Q: The target is a LysR family transcriptional regulator from Enterobacteriaceae.

Target sequence: MLNLQRVTMFIAVVDAGSFTLAAAALGQTKAVVSFNVRQLENELGVTLLLRSTRRLRLTDAGVLFYQRGWRS

Starting nanobody: EVQLVESGGGLVQAGGSLRLSCAASGSIDEFLLSRWYRQAPGKQRELVASIDSGGSTNYVDSVKGRFTISRDNAENTLYLQMNSLKPEDTAVYYCWDLVLIRTWEVYWGQGTQVTVSS

Predicted starting complex, target first:
């Protein structure tokens, strides 16, 4: 089952454009937000975000998931 | 490297109009979703308007009928037409874009000040 808290954290990361800004908006640490997004990716069996860059990047799956989550 | 630069802000009397622009520099393949946000002094940044790649728009209730978001993909420029301005519209306005370059990336502009006097 999809964890709604983890979906919320993923949406916040995309909206903010960074893990750091999303963490501040959520009242969480960057480590907590990053962990929960990774767990969401594991639950879905796909990669949503690319983490090795200085700028937030989304995979195609990440964009599709964001669009569906954003509208819900 | 992409940069978003807002312009068109300024001081305007209540009832007046302003048109904000957000020009994107660099090579962009596609704009998926564009938004205007605003932040008044002492308040949190709030969503004002959005437009998706299909041209579907959404607005916060307080600006419906007064503000119009649009995008010119040939010029890589996002617009906010603001009519019937009120003192409560006073804020720094920011553009936000989710774009395709090589990957999907999110960018913010630096903001432009809008001040509406009574």
């Amino acid at each position: 089952m999809l964890n709604l808290q983890r979906v919320t954290m993923f949406i916040a990361v995309v909206d903010a454009g960074s893990f750091t800004l999303a963490a501040a908006a959520l009242g969480q640490t960057k480590a907590v937000v990053s962990f929960n997004v990774r767990q969401l990716e594991n639950e879905l069996g796909v990669t949503l975000l690319l983490r090795s860059t200085r700028r937030l990047r989304l995979t195609d799956a990440g964009v599709l998931f964001y669009q569906r989550g954003w509208r819900s | 490297e992409v940069q978003l630069v807002e312009s068109g802000g300024g001081l305007v009397q209540a009832g007046g109009s302003l048109r904000l622009s957000c020009a994107a520099s660099g090579s962009i393949d596609e704009f998926l979703l564009s938004r205007w946000y605003r932040q008044a002094p002492g308040k949190q940044r709030e969503l004002v308007a959005s437009i998706d790649s299909g041209g579907s728009t959404n607005y916060v209730d307080s600006v419906k009928g007064r503000f119009t978001i649009s995008r010119d993909n040939a010029e890589n420029t996002l617009y906010l037409q603001m009519n019937s301005l009120k003192p409560e519209d006073t804020a720094v306005y920011y553009c936000w874009d989710l774009v395709l370059i090589r990957t999907w990336e999110v960018y913010w502009g630096q903001g432009t000040q809008v001040t509406v006097s009574s």

All structures, and all verdicts on whether binding rises, falls or holds, are computed rather than measured.

With each chain numbered sequentially, what comes of the first step, T103M in the binder's CDR3?

A: Predicted binding is about the same. Threonine rests against the target's R57, and the longer methionine also reaches the target's L50. The added contact brings no evident benefit, so the starting sequence remains the working design.

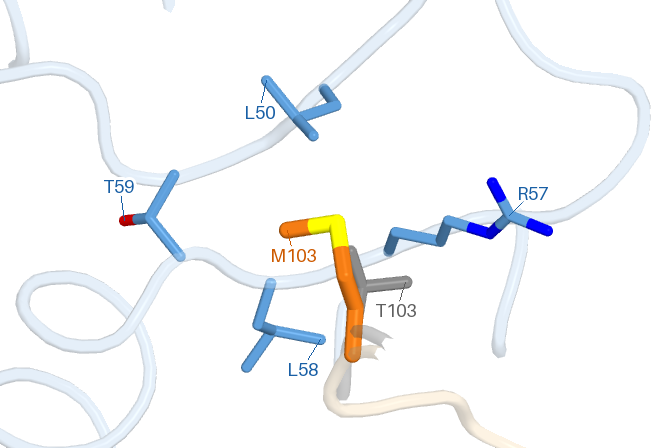
T103M near target L50, R57, L58 and T59, with the old side chain gray, the new one orange and target residues blue. Only one of the repeated predictions is pictured each time, with dashes for its possible hydrogen bonds; the discussion ignores those that don't recur across predictions.

Q: What does V106I do, further along CDR3?

A: The modelled interface deteriorates. Valine lies against the target's G17, and isoleucine additionally touches the target's V14 and L58. The larger side chain may crowd this spot despite making more contacts. Valine stays.

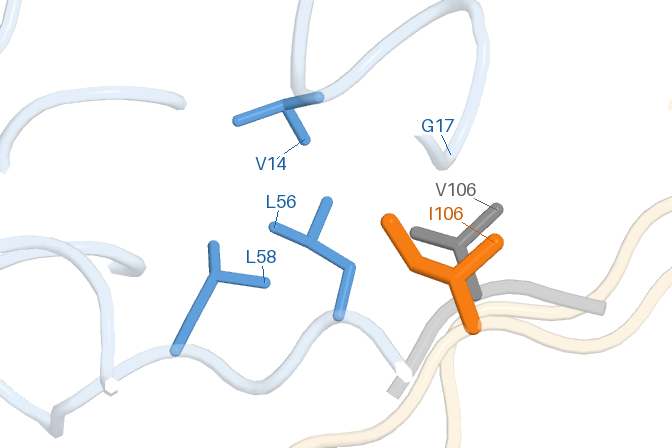
V106I beside target V14, G17, L56 and L58.

Q: And V106T at the same position?

A: Predicted binding is much weaker. The variant has no reliable pose, so its contacts cannot be read. Threonine is close to valine in shape but trades a methyl for a hydroxyl, which suggests that the spot beside the target's G17 prefers a nonpolar group.

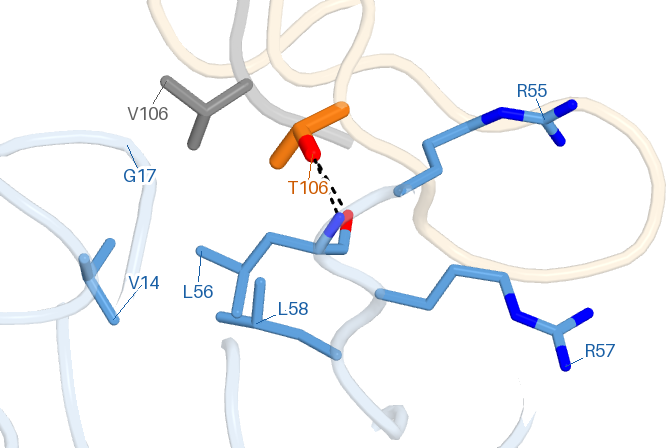
V106T with target V14, G17 and R55 through L58.

Q: How does D52Y in CDR2 fare?

A: It weakens predicted binding and is dropped. Aspartate has no lasting contact with the target, whereas tyrosine meets the target's W70. Elsewhere, binder Y37 gains a hydrogen bond to the backbone of target D15, while binder T103 loses touch with target R57. Accommodating the ring may shift the binder unfavorably.

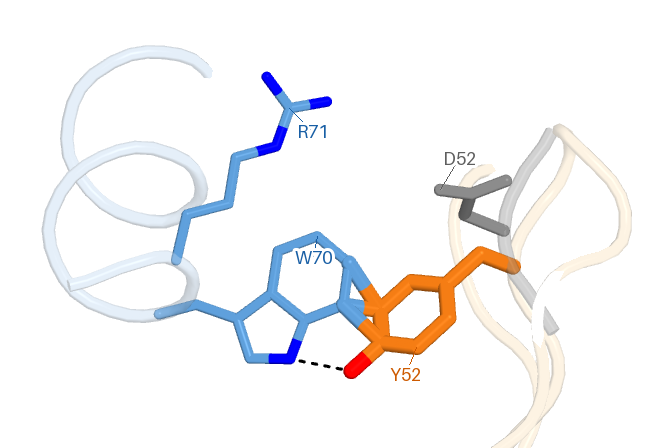
D52Y near target W70 and R71.

Q: What about W96K, at the base of CDR3?

A: The modelled interface deteriorates sharply. Tryptophan sits against the target's helical residue D15 and hydrogen bonds to its backbone. With lysine, the binder cannot be placed with confidence. A positive charge might seem suited to aspartate, but it apparently cannot substitute for the broad, rigid ring.

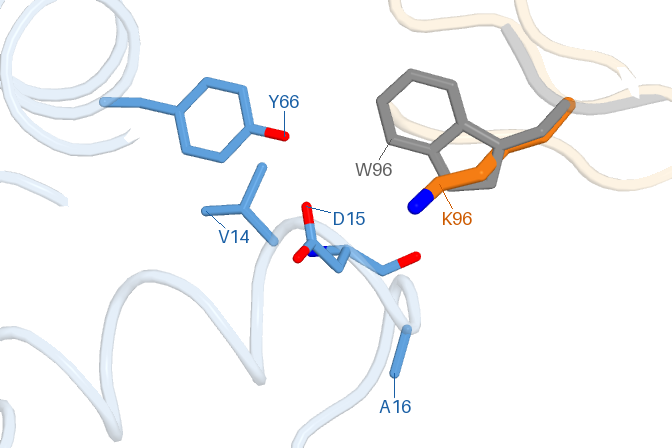
W96K laid onto the earlier design's pose, with target V14, D15, A16 and Y66.

Q: What follows from the CDR1 replacement R35V?

A: Predicted binding is weaker. Arginine forms a salt bridge with target D15, hydrogen bonds to target Y66 and leans on target W70. Valine keeps only the W70 contact. Binder L33 now touches W70 too, and binder W96 reaches target V14 and Y66, but these gains seem not to repay the lost polar bonds. Arginine stays.

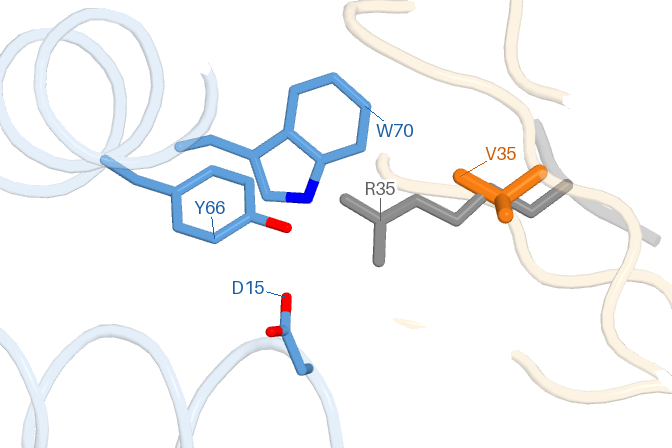
R35V with target D15, Y66 and W70.

Q: Back in CDR3, what is the effect of Y107K?

A: Predicted binding is essentially unchanged, and tyrosine is retained. Its ring lies against target R55, while lysine puts a like charge near that arginine. Binder E105 also loses its salt bridge with target R57. New contacts from binder L33 to target W70 and from binder V106 to target V14 may offset those costs.

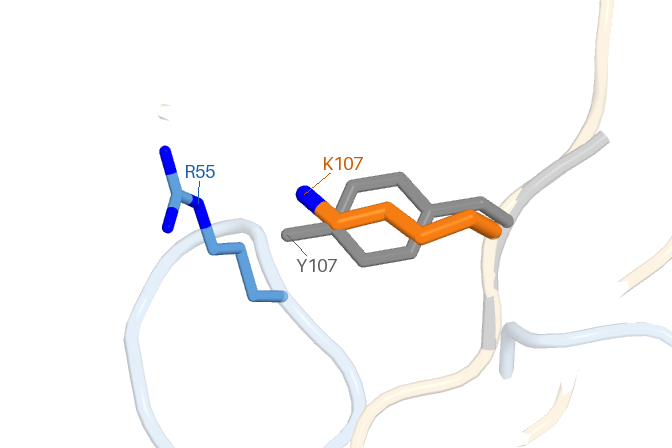
Y107K beside target R55.

Q: How does S56D in CDR2 turn out?

A: The modelled interface holds about level. Neither serine nor aspartate engages the target consistently, which probably explains why the added charge matters so little. The working design is still the starting sequence.

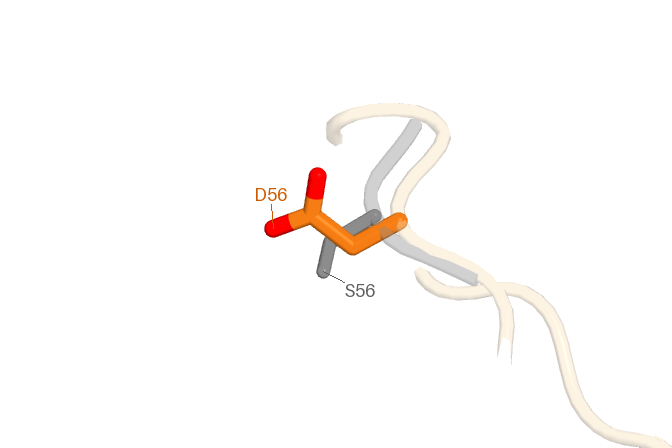
S56D, with no target residue close enough to be drawn.

Q: And S50F, also in CDR2?

A: The modelled interface improves, and S50F enters the working design. Serine makes no persistent contact, but phenylalanine reaches the target's W70 and R71. An aromatic ring plausibly suits the flat surfaces of tryptophan and arginine. Elsewhere, binder L33 meets target W70 and binder V106 gains a backbone hydrogen bond to target R55, although binder R102 comes near the like charge of target R57.

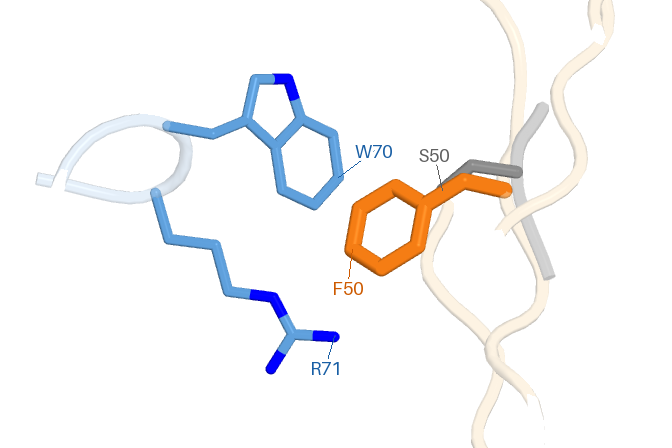
S50F beside target W70 and R71.

Q: From this working design, what does F50N do?

A: Predicted binding becomes far weaker. Asparagine still touches target W70 but not target R71. The like-charge approach of binder R102 to target R57 disappears without rescuing the variant. A small polar amide is probably a poor substitute for the ring's nonpolar surface.

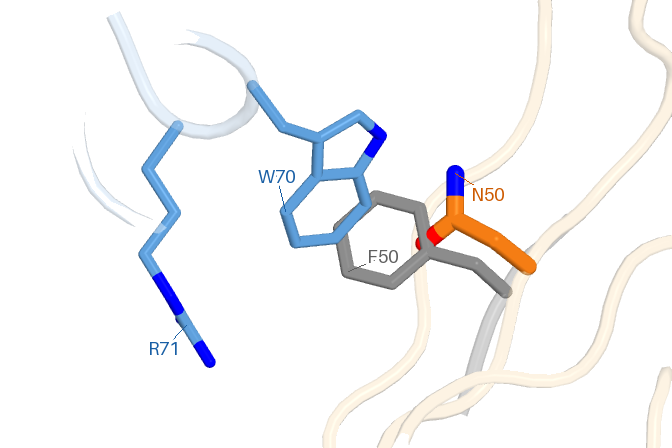
F50N beside target W70 and R71.

Q: What happens with W104V in CDR3?

A: There is a large deterioration in the modelled interface. Valine preserves tryptophan's backbone-to-backbone hydrogen bond with target L58 and its contacts with target L58 and V63, but loses the hydrogen bond to target D60. Binder L32 also leaves target Q67, while binder V106 picks up target V14. The missing bond and smaller surface are likely causes, and tryptophan stays.

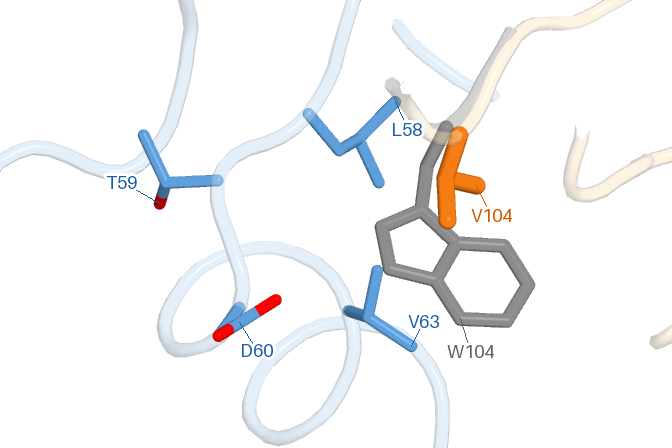
W104V with target L58, T59, D60 and V63.

Q: How does W96K behave now that the binder carries F50?

A: Again, predicted binding is much weaker. In this working design, tryptophan contacts target Y66 as well as holding target D15, and the lysine variant once more yields no trustworthy pose. The gain at binder position 50 evidently cannot cover this loss.

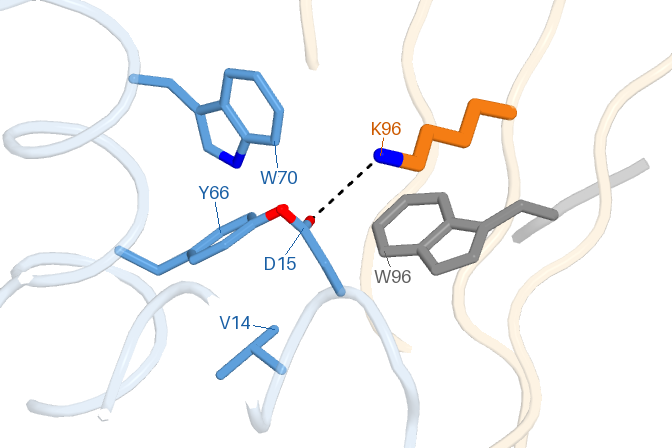
W96K with target V14, D15, Y66 and W70.

Q: What about F50L in the binder's CDR2?

A: The modelled interface deteriorates, so phenylalanine remains. Leucine keeps the contact with target W70 and loses target R71. Binder R35 also stops touching W70, and binder R102 moves away from target R57. The setback is milder than with asparagine, suggesting that nonpolar character helps here and an aromatic ring helps more.

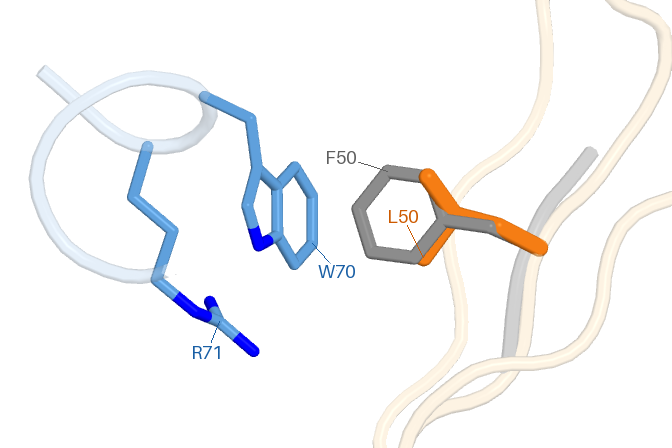
F50L beside target W70 and R71.

Q: And the CDR3 replacement W96L?

A: Predicted binding is far weaker, with no dependable pose to inspect. Leucine is nonpolar, but it lacks tryptophan's breadth against target D15 and Y66, and its side chain cannot donate a hydrogen bond. This implies that lysine's charge is not the whole problem at this position.

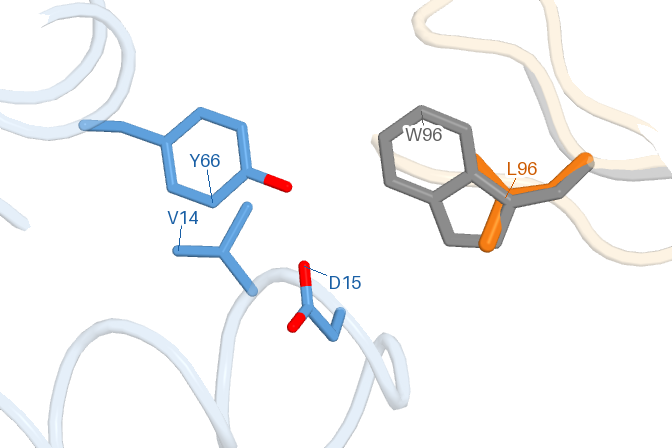
W96L laid onto the earlier design's pose, with target V14, D15 and Y66.

Q: Where does the step V106N lead?

A: To much weaker predicted binding. Valine touches target G17 and makes a backbone hydrogen bond to target R55, while the asparagine variant's placement is too uncertain to describe. Together with the threonine and isoleucine results, this points to a site that favors a small nonpolar side chain.

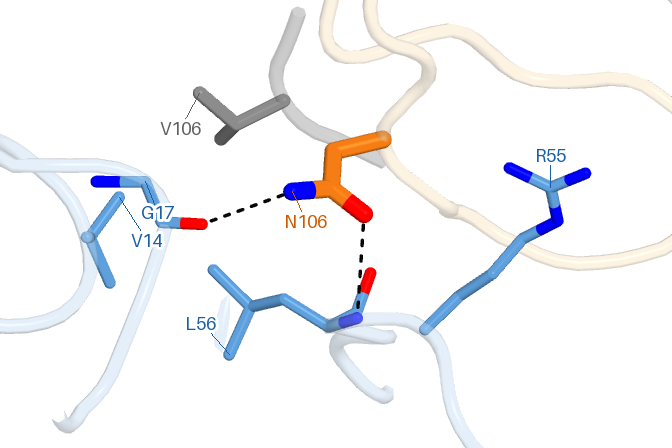
V106N with target V14, G17, R55 and L56.

Q: What does Y107H do in CDR3?

A: Predicted binding is stronger, and the replacement joins the working design. Histidine lies against target R55 just as tyrosine does, so the local contact does not explain the gain. Elsewhere, binder L33 moves from target W70 to Y66, and binder framework residue L47 meets target W70 and R71. Binder L32 loses target Q67, and binder F50 loses target R71. The smaller ring may let the nanobody settle differently.

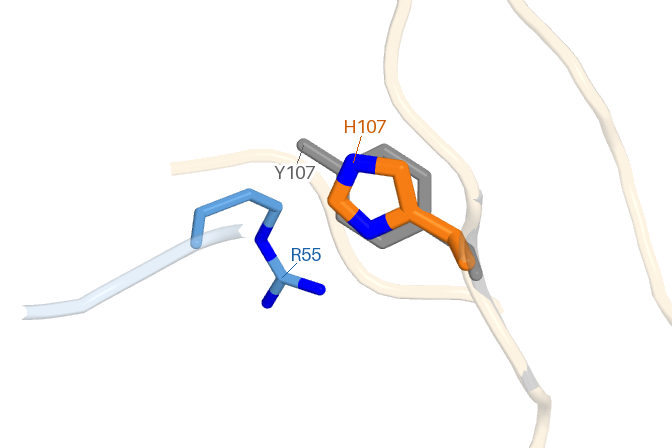
Y107H beside target R55.

Q: Which design comes out best overall?

A: The one carrying S50F and Y107H, whose modelled interface is greatly improved over the start and is predicted with confidence.

Its sequence is: EVQLVESGGGLVQAGGSLRLSCAASGSIDEFLLSRWYRQAPGKQRELVAFIDSGGSTNYVDSVKGRFTISRDNAENTLYLQMNSLKPEDTAVYYCWDLVLIRTWEVHWGQGTQVTVSS

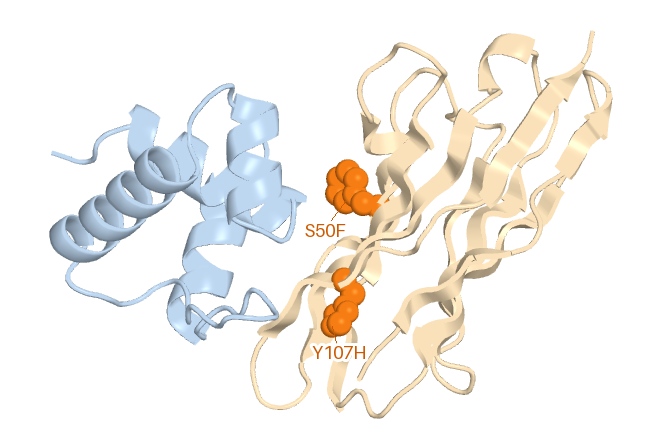
The whole final complex, with the target pale blue, the binder pale orange and the side chains changed by S50F and Y107H as orange spheres.

Q: What does this target want from a binder?

A: The predictions favor a CDR3 anchored by tryptophans. Binder W96 hydrogen bonds to the backbone of target D15 and touches target Y66, while binder W104 covers target L58 and V63 and bonds to target D60. They also favor arginine at binder position 35, pairing with target D15, and a compact, nonpolar valine at 106 beside target G17. Phenylalanine does best among the residues tried at binder position 50, facing target W70, as does histidine at 107, facing target R55. Binder E105 forms a salt bridge with target R57, though no replacement tests its importance.

The predictions argue against replacing either tryptophan with a smaller residue, giving up the polar bonds of binder R35, making position 106 polar or larger, removing the ring at 50, or putting tyrosine at 52. Extra contacts alone are a poor guide, since several replacements add them without improving the modelled interface.